# Editing an antibody against a DUF559 domain-containing protein

The target is a DUF559 domain-containing protein from unclassified Ignavibacteriota: MKFIPYNTELKLRARELRKRLTKAERKIWADFLSSLNIPIKRQKVLDNYIVDFYCSKAKLVIEVDGDSHSTKDGIEYDEHRTAVLESFGLEVIRFTNDEVLFEFNKVQDTIIEKIASKAGIGIEELI

The starting antibody Fv, numbered sequentially along each chain: VH: DVKLVESGGGLVKLGGSLKLSCAASGFTFSDYIMSWVRQTPEKRLELVAVISGRAGYTYYPDTVKGRFTISRDNAQNTLYLQMSSLKSEDTALYYCARYKSEDSGALDYWGQGTTLTVSS VL: DVVMTQTPLSLPVSLGDQASISCRSSQSLEYFGDVMELHWYLQKPGQSPKLLIYKASNRDSGVPDRFSGSGSGTDFTLKISRVEAEDLGVYFCSQDRDMRPTFGGGTKLEIK

Predicted structure:
Amino acid sequence: MKFIPYNTELKLRARELRKRLTKAERKIWADFLSSLNIPIKRQKVLDNYIVDFYCSKAKLVIEVDGDSHSTKDGIEYDEHRTAVLESFGLEVIRFTNDEVLFEFNKVQDTIIEKIASKAGIGIEELI
Amino acid sequence: DVKLVESGGGLVKLGGSLKLSCAASGFTFSDYIMSWVRQTPEKRLELVAVISGRAGYTYYPDTVKGRFTISRDNAQNTLYLQMSSLKSEDTALYYCARYKSEDSGALDYWGQGTTLTVSS
Amino acid sequence: DVVMTQTPLSLPVSLGDQASISCRSSQSLEYFGDVMELHWYLQKPGQSPKLLIYKASNRDSGVPDRFSGSGSGTDFTLKISRVEAEDLGVYFCSQDRDMRPTFGGGTKLEIK
Repeated sequence: MKFIPYNTELKLRARELRKRLTKAERKIWADFLSSLNIPIKRQKVLDNYIVDFYCSKAKLVIEVDGDSHSTKDGIEYDEHRTAVLESFGLEVIRFTNDEVLFEFNKVQDTIIEKIASKAGIGIEELI
Repeated sequence: DVKLVESGGGLVKLGGSLKLSCAASGFTFSDYIMSWVRQTPEKRLELVAVISGRAGYTYYPDTVKGRFTISRDNAQNTLYLQMSSLKSEDTALYYCARYKSEDSGALDYWGQGTTLTVSS
Repeated sequence: DVVMTQTPLSLPVSLGDQASISCRSSQSLEYFGDVMELHWYLQKPGQSPKLLIYKASNRDSGVPDRFSGSGSGTDFTLKISRVEAEDLGVYFCSQDRDMRPTFGGGTKLEIK
């Protein structure tokens, strides 16, 4: 496997993050996102950020919140990160770990509606 | 030190009601998913109810759904299980148990349990 | 629901023996191959269960290194390299793939 010289640190960090995914992140991928009829990337490098899930066709970033998102510094970081991603024409939607683990059907419905609307395809084509 | 102390068990007739309590100390109670797990006379362990740290989400297996209600008082560090329409198969030792983290359902601390006996 | 099957139901040993307990799940317990949502508990006589091993192979705090867990997918093993008197009791495996634990039927480790 070849390293890309300048982006090697971000790609290595993305690989390490995939090994340390939360249970909620693993569940939403394994039980839902990986089976959609539209490409979804995991731990995608966008600008100077690594996002949990990315659908390029829908211009959609999907985030599952971790513990770092609950601190004041984490909140300020997330707000700036979201503003940068939105400046590229991306929409960011967020779910808590509890929503994914305990309200999974609602999470699925929200994501399906958002992707179908933004990508301009029927829901039945996406499932 | 993490400590969980159950109370409120006893002898109840078929169709009766009983409320269990679990006093928690030694940790930030509101940060943890909490559960009730019962051990039957045959020594089998069964999850009975789960509640998220902020009490926004609950779960019940079909065997108790609609009859049992888990709740918590984060100001008093107390977990509850309200039981109604009790059946003979509800006879068990009821444990209060803590999830290891929001990311793991390994149960890292258990109370000593309180016994419910349902008599005919 | 994920059904957990333990063997043997009873395991008589002499102190100092090696012991091996098997746990099988009705569904795979791995996401991405690296994380196994399988846990082990010990319930000593007259006590509540205590967490021993989490995520198949990680010893909980204070658990002696004579305990080791292994396995993947649907097949898991708990090993005790040298059984001591304090290890006697009932061992339970448990899964929490969806944060909804289910438990094996238990294995009683007892003196011959």

All structures and outcomes here are computed predictions, with nothing measured in a laboratory.

## Round 1

The starting design is the baseline, and its placement on the target is too uncertain to assign contacts. With light Phe32→Tyr in CDR-L1 and light Asp98→Arg in CDR-L3, is it predicted to bind less or more avidly?

Result: Less avidly. Placement stays uncertain, and neither edit can be blamed alone.

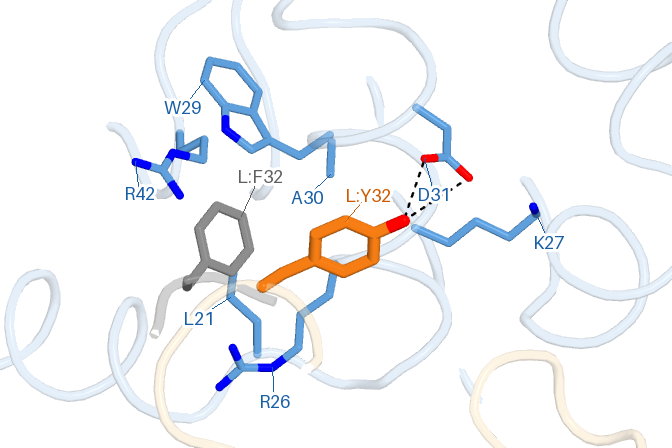
Light Phe32→Tyr near target Arg26, Trp29 and Arg42, with the old side chain gray, the new one orange and target residues blue. Each close-up shows one of several predicted models, with close polar atoms joined by dashes; the text counts only contacts that most of the models share.

## Round 2

Light Gly33, in CDR-L1, has no known partner. What is Gly33→Phe likely to do to predicted binding?

Result: Likely diminish it. No reliable structure shows why, so the baseline stands.

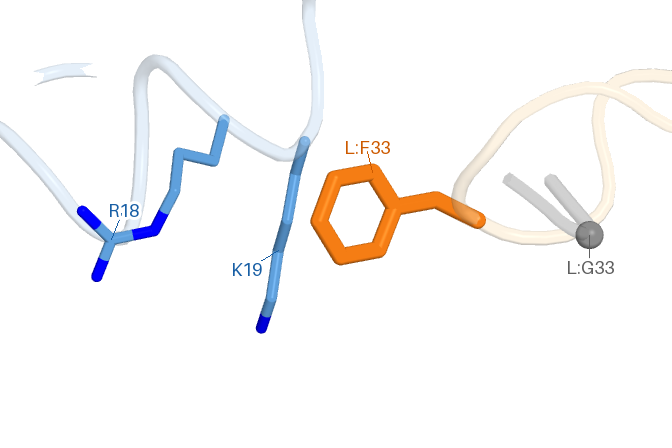
Light Gly33→Phe near target Arg18 and Lys19.

## Round 3

Heavy Tyr57→Asp in CDR-H2 accompanies light Tyr31→Phe in CDR-L1, both at sites with unresolved contacts. What is the expected affinity change?

Result: None to speak of. Docking remains uncertain, and neither edit is kept.

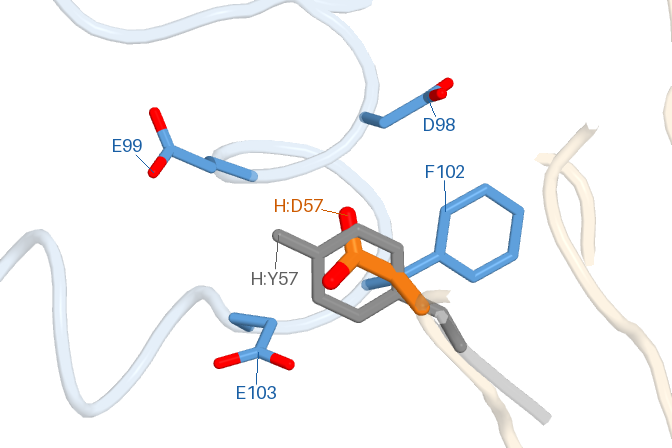
Heavy Tyr57→Asp near target Asp98, Glu99, Phe102 and Glu103.

## Round 4

Light Asp96, in CDR-L3, has no assignable contacts. Is the Asp96→Ile variant predicted to bind less or more avidly than the baseline?

Result: Less avidly. An acid gives way to a hydrophobic branch, but no dependable model explains the loss.

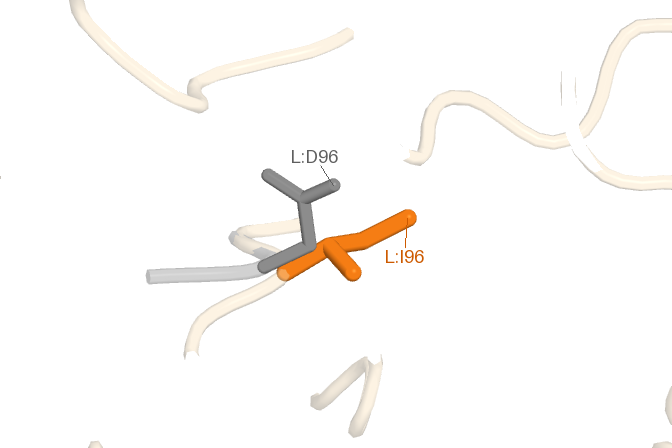
Light Asp96→Ile, with the old binder overlaid on the new pose and no target residue in range.

## Round 5

At the same site, what is light Asp96→Asn likely to do to predicted binding?

Result: Likely diminish it. Placement is still unclear, but asparagine keeps aspartate's approximate shape, suggesting that the charge matters.

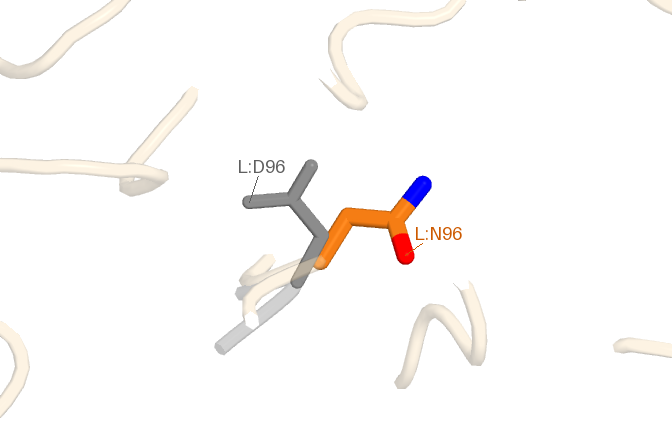
Light Asp96→Asn, with the old binder overlaid on the new pose and no target residue nearby.

## Round 6

Heavy Ser52→Trp in CDR-H2 comes with light Val35→Lys in CDR-L1, where neither original residue has established contacts. What is the expected affinity change?

Result: A decrease. Without trustworthy docking, the added bulk and added charge cannot be judged.

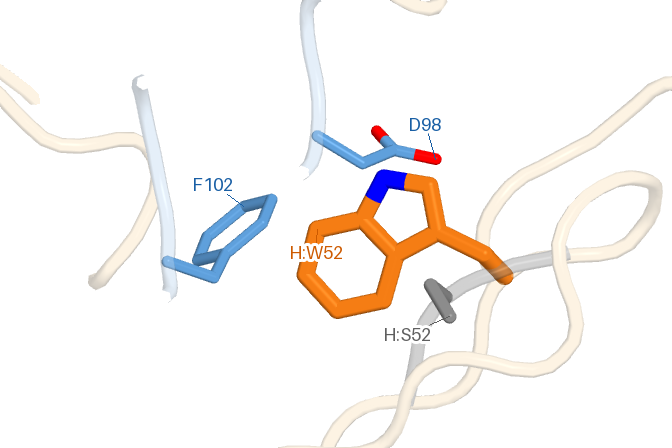
Heavy Ser52→Trp near target Asp98 and Phe102.

## Round 7

Light Arg97, in CDR-L3, has no identified partner. Is the Arg97→Glu variant predicted to bind less or more avidly?

Result: Less avidly. Reversing the charge leaves placement unresolved, and the starting design remains the baseline.

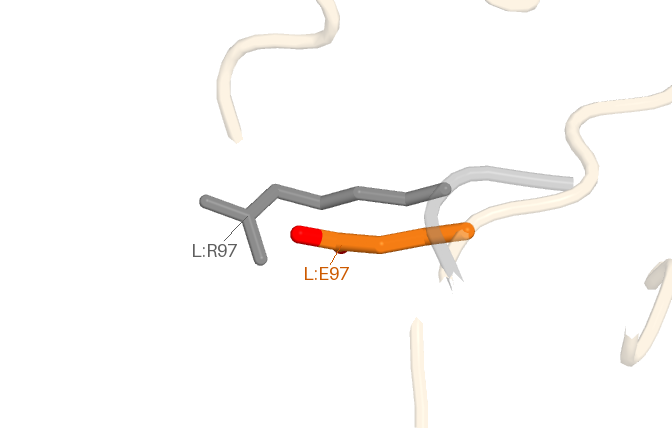
Light Arg97→Glu, with the old binder overlaid on the new pose and no target residue within reach.

## Round 8

The contacts of light Tyr31 are likewise unknown. What is Tyr31→Leu likely to do to predicted binding?

Result: Likely enhance it, and this becomes the baseline. The complex is now modelled with confidence, with Leu31 against target Lys23 and Lys27. Leucine may fit their hydrocarbon stems better than an aromatic ring does.

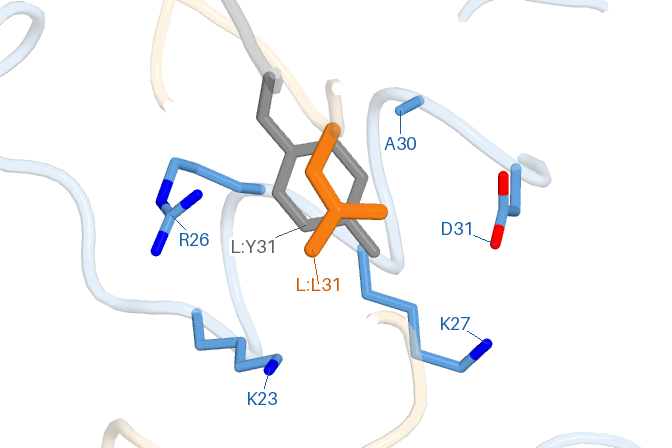
Light Tyr31→Leu near target Lys23, Arg26 and Lys27.

## Round 9

Light Lys55, in CDR-L2, lies near the similarly charged target Arg26. Light Asp96 forms a salt bridge and a backbone hydrogen bond with target Lys23. What is the expected affinity change for Lys55→Pro with Asp96→Leu?

Result: A large decrease, and the pose becomes unreliable. Losing the salt bridge would fit rounds 4 and 5, though proline may also distort its loop.

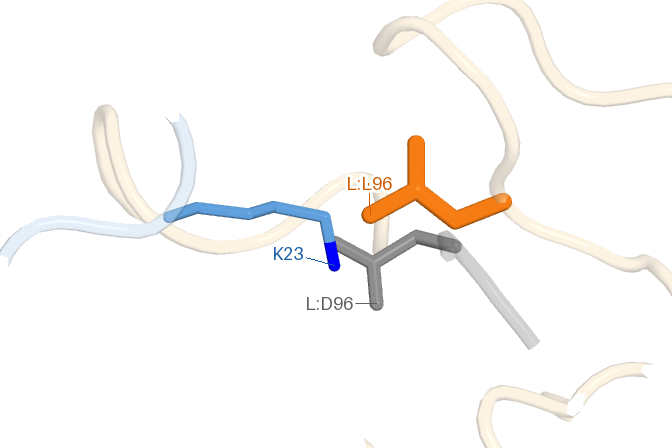
Light Asp96→Leu near target Lys23.

## Round 10

Heavy Tyr57 rests against target Asp98, Phe102 and Glu103. Light Asp98 pairs with target Lys27 but lies near the acidic target Asp31. With heavy Tyr57→Arg and light Asp98→Met, is predicted binding less or more avid?

Result: Less avid. Arg57 retains the packing and adds a salt bridge to Glu103, while heavy Ser52 reaches target Phe102. Met98 only grazes target Lys27 and Leu101. The lost Lys27 pairing may outweigh the gains, although the edits are not separated.

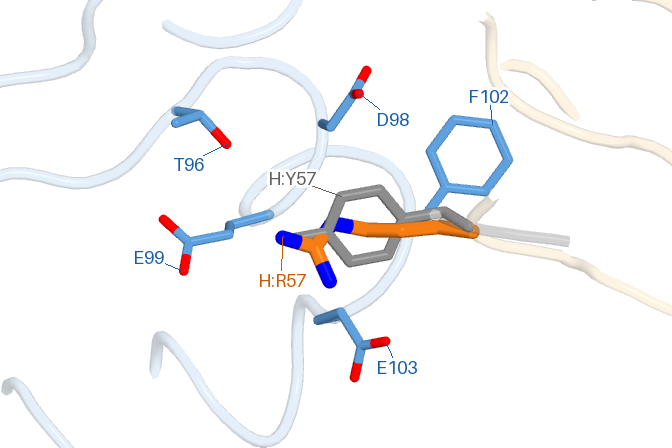
Heavy Tyr57→Arg near target Asp98, Phe102 and Glu103.

## Round 11

Light Arg97 forms a salt bridge with target Asp31. What is Arg97→Gln likely to do to predicted binding?

Result: Likely diminish it greatly, leaving no dependable pose. Together with the loss from glutamate in round 7, this suggests a need for positive charge here.

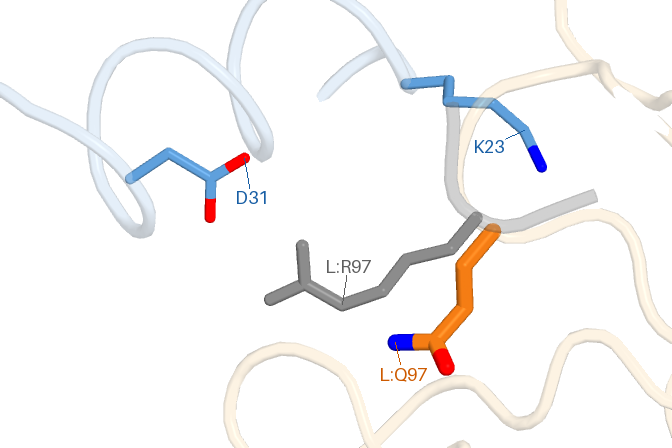
Light Arg97→Gln near target Lys23 and Asp31.

## Round 12

Heavy Glu102, in CDR-H3, sits near the acidic target Asp67, while light Asp98 pairs with target Lys27. What is the expected affinity change for heavy Glu102→His with light Asp98→Tyr?

Result: A large decrease, with placement again uncertain. Every variant replacing light Asp98 has fared worse, hinting that its acid matters, but each carries another edit.

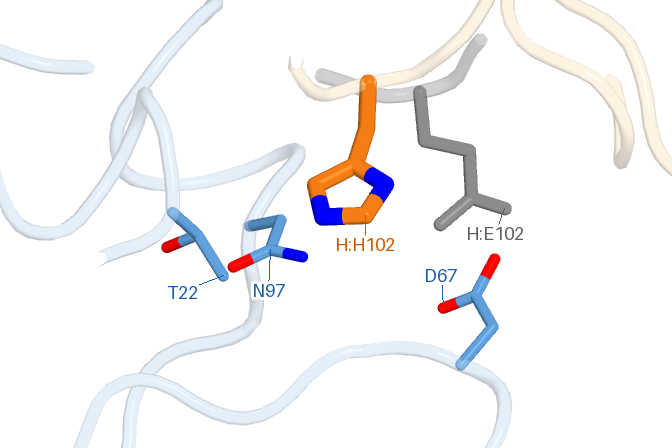
Heavy Glu102→His, overlaid on the earlier design's pose, near target Thr22, Asp67 and Asn97.

## Round 13

Heavy Ala55, in CDR-H2, makes no consistent contact. Light Met99, in CDR-L3, lies against target Lys23 and Leu101. With heavy Ala55→Glu and light Met99→Ile, is predicted binding less or more avid?

Result: Far more avid, and both edits enter the baseline. Glu55 packs against target Thr96 and hydrogen-bonds to it, despite nearby target Asp98. Ile99 keeps methionine's partners and adds target Phe102.

Heavy Ser52 gains target Asp98 and Phe102, and heavy Tyr57 gains Glu99, while light Leu31 and Glu37 lose packing against target Lys23. The binder probably seats better around Phe102, though either edit could be responsible.

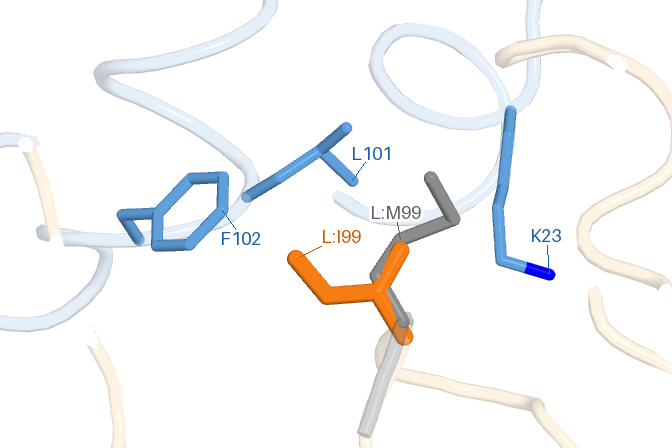
Light Met99→Ile near target Lys23, Leu101 and Phe102.

## Round 14

Heavy Gly53, in CDR-H2, only brushes target Asp98. Light Phe32 lies against target Leu21, Arg26, Trp29 and Arg42. What are heavy Gly53→Arg and light Phe32→Gly likely to do to predicted binding?

Result: Likely enhance it, and both join the baseline. Arg53 engages target Asp98 through packing, a salt bridge and a backbone hydrogen bond. Gly32 merely skims target Arg26 and Ala30. Heavy Ile33 now reaches target Asp98, and light Leu31 regains Lys23. The new charge pair, a freer light loop, or both may account for the gain.

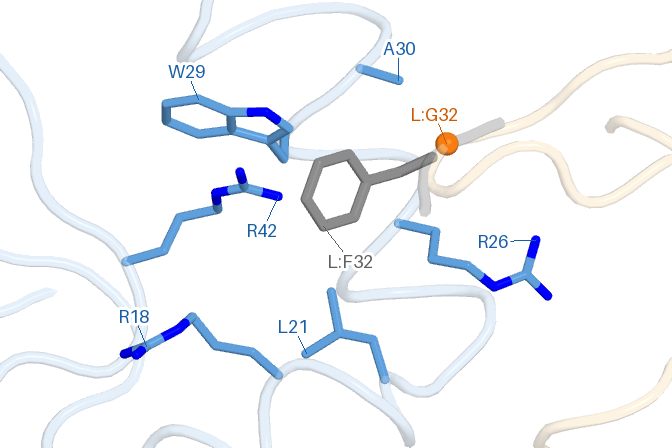
Light Phe32→Gly near target Leu21, Arg26, Trp29 and Arg42.

## Round 15

Heavy Asp103, in CDR-H3, lightly touches target Thr22, Lys23 and Arg26, while light Asp96 holds target Lys23. What is the expected affinity change for heavy Asp103→Glu with light Asp96→Glu?

Result: None to speak of, so the baseline stays. Glu96 preserves the bonds to Lys23, consistent with a need for an acid. Glu103 makes a salt bridge to target Arg20 and a backbone hydrogen bond with Arg26, and heavy Glu102 and light Arg97 gain bonds to Lys23. Why these additions bring no benefit is unclear.

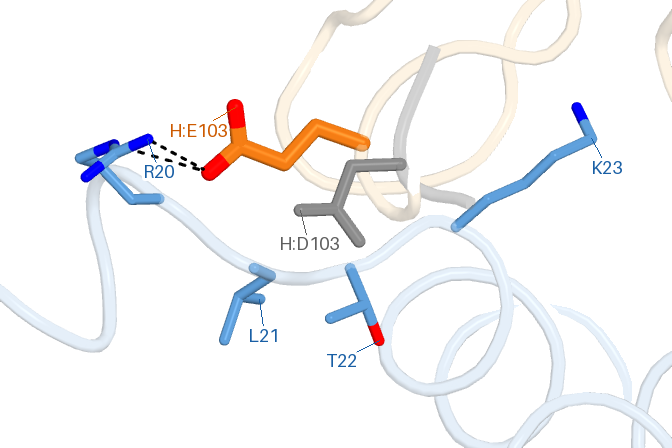
Heavy Asp103→Glu near target Arg20, Thr22 and Lys23.

## Round 16

Light Gly32 skims target Arg26 and Ala30, and light Glu37, also in CDR-L1, forms salt bridges with target Lys23 and Arg26. With Gly32→Glu and Glu37→Asp, is predicted binding less or more avid?

Result: Less avid. Glu32 pairs with target Arg42 and packs against Arg26 and Trp29, but the shorter Asp37 bridges only to Lys23. Light Leu31 loses its Lys23 packing and its hydrogen bond with Arg26, although light Arg97 gains one with Lys23. A looser hold on Arg26, from either edit, is a plausible cause.

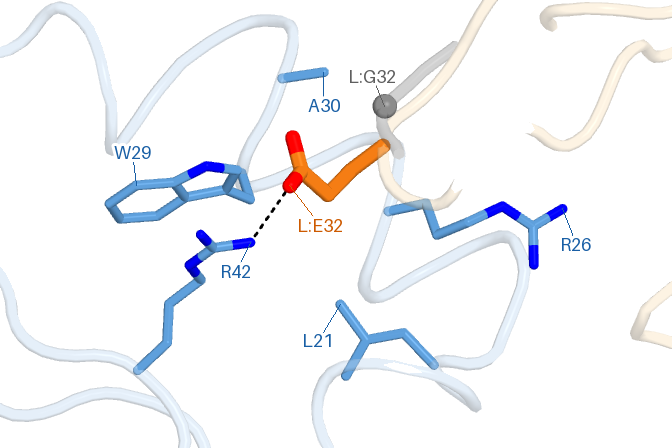
Light Gly32→Glu near target Arg26, Trp29 and Arg42.

## Round 17

Light Ile99 nestles against target Lys23, Leu101 and Phe102. What is Ile99→Phe likely to do to predicted binding?

Result: Likely diminish it greatly. Phe99 keeps Lys23 and Leu101 but loses Phe102, and heavy Ile33 parts from target Asp98. The ring is probably too bulky or rigid for a space that accepts methionine and isoleucine.

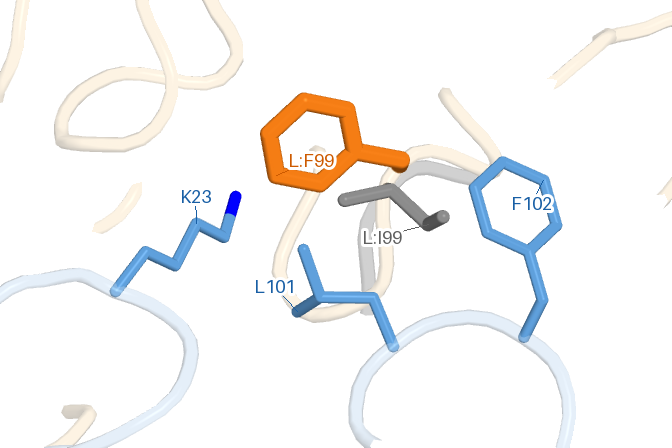
Light Ile99→Phe near target Lys23, Leu101 and Phe102.

## What this target wants from a binder

The best design comes from round 14 and is predicted to bind far better than the start. It carries heavy Gly53→Arg and Ala55→Glu, with light Tyr31→Leu, Phe32→Gly and Met99→Ile.

Its sequence: VH: DVKLVESGGGLVKLGGSLKLSCAASGFTFSDYIMSWVRQTPEKRLELVAVISRREGYTYYPDTVKGRFTISRDNAQNTLYLQMSSLKSEDTALYYCARYKSEDSGALDYWGQGTTLTVSS VL: DVVMTQTPLSLPVSLGDQASISCRSSQSLELGGDVMELHWYLQKPGQSPKLLIYKASNRDSGVPDRFSGSGSGTDFTLKISRVEAEDLGVYFCSQDRDIRPTFGGGTKLEIK

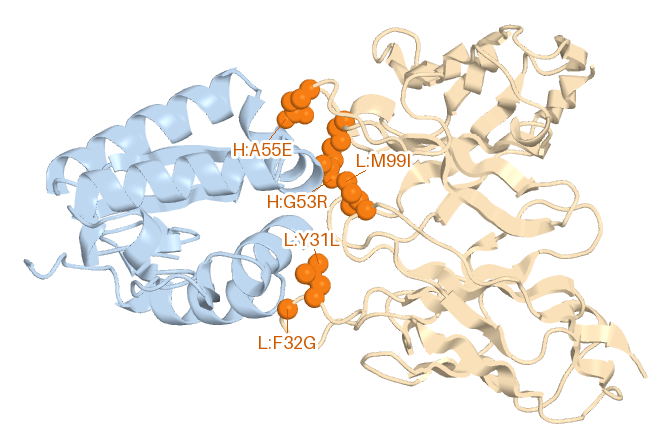
The final complex, with the target pale blue, the binder pale orange and side chains changed from the start as orange spheres.

The predictions favor a light chain that complements the target's charged helix: acids at light 37 for Lys23 and Arg26, at 96 for Lys23 and at 98 for Lys27, with arginine at 97 for Asp31. Leucine at light 31 covers the stems of the basic residues, and isoleucine at 99 reaches target Leu101 and Phe102.

On the heavy chain, the modelled interface uses Ile33, Val50, Ser52 and Tyr57 to surround target Phe102. Arg53 and Arg54 pair with target Asp98 and Asp67 respectively, and Glu55 hydrogen-bonds to target Thr96. Support for Arg53, Glu55 and light Gly32 comes only from paired edits.

The predictions disfavor removing the charge at light 96 or 97, and placing phenylalanine at light 33 or 99. Less certainly, they disfavor replacing light Asp98 or shortening light Glu37. New salt bridges do not guarantee a predicted gain, particularly when existing ones are lost.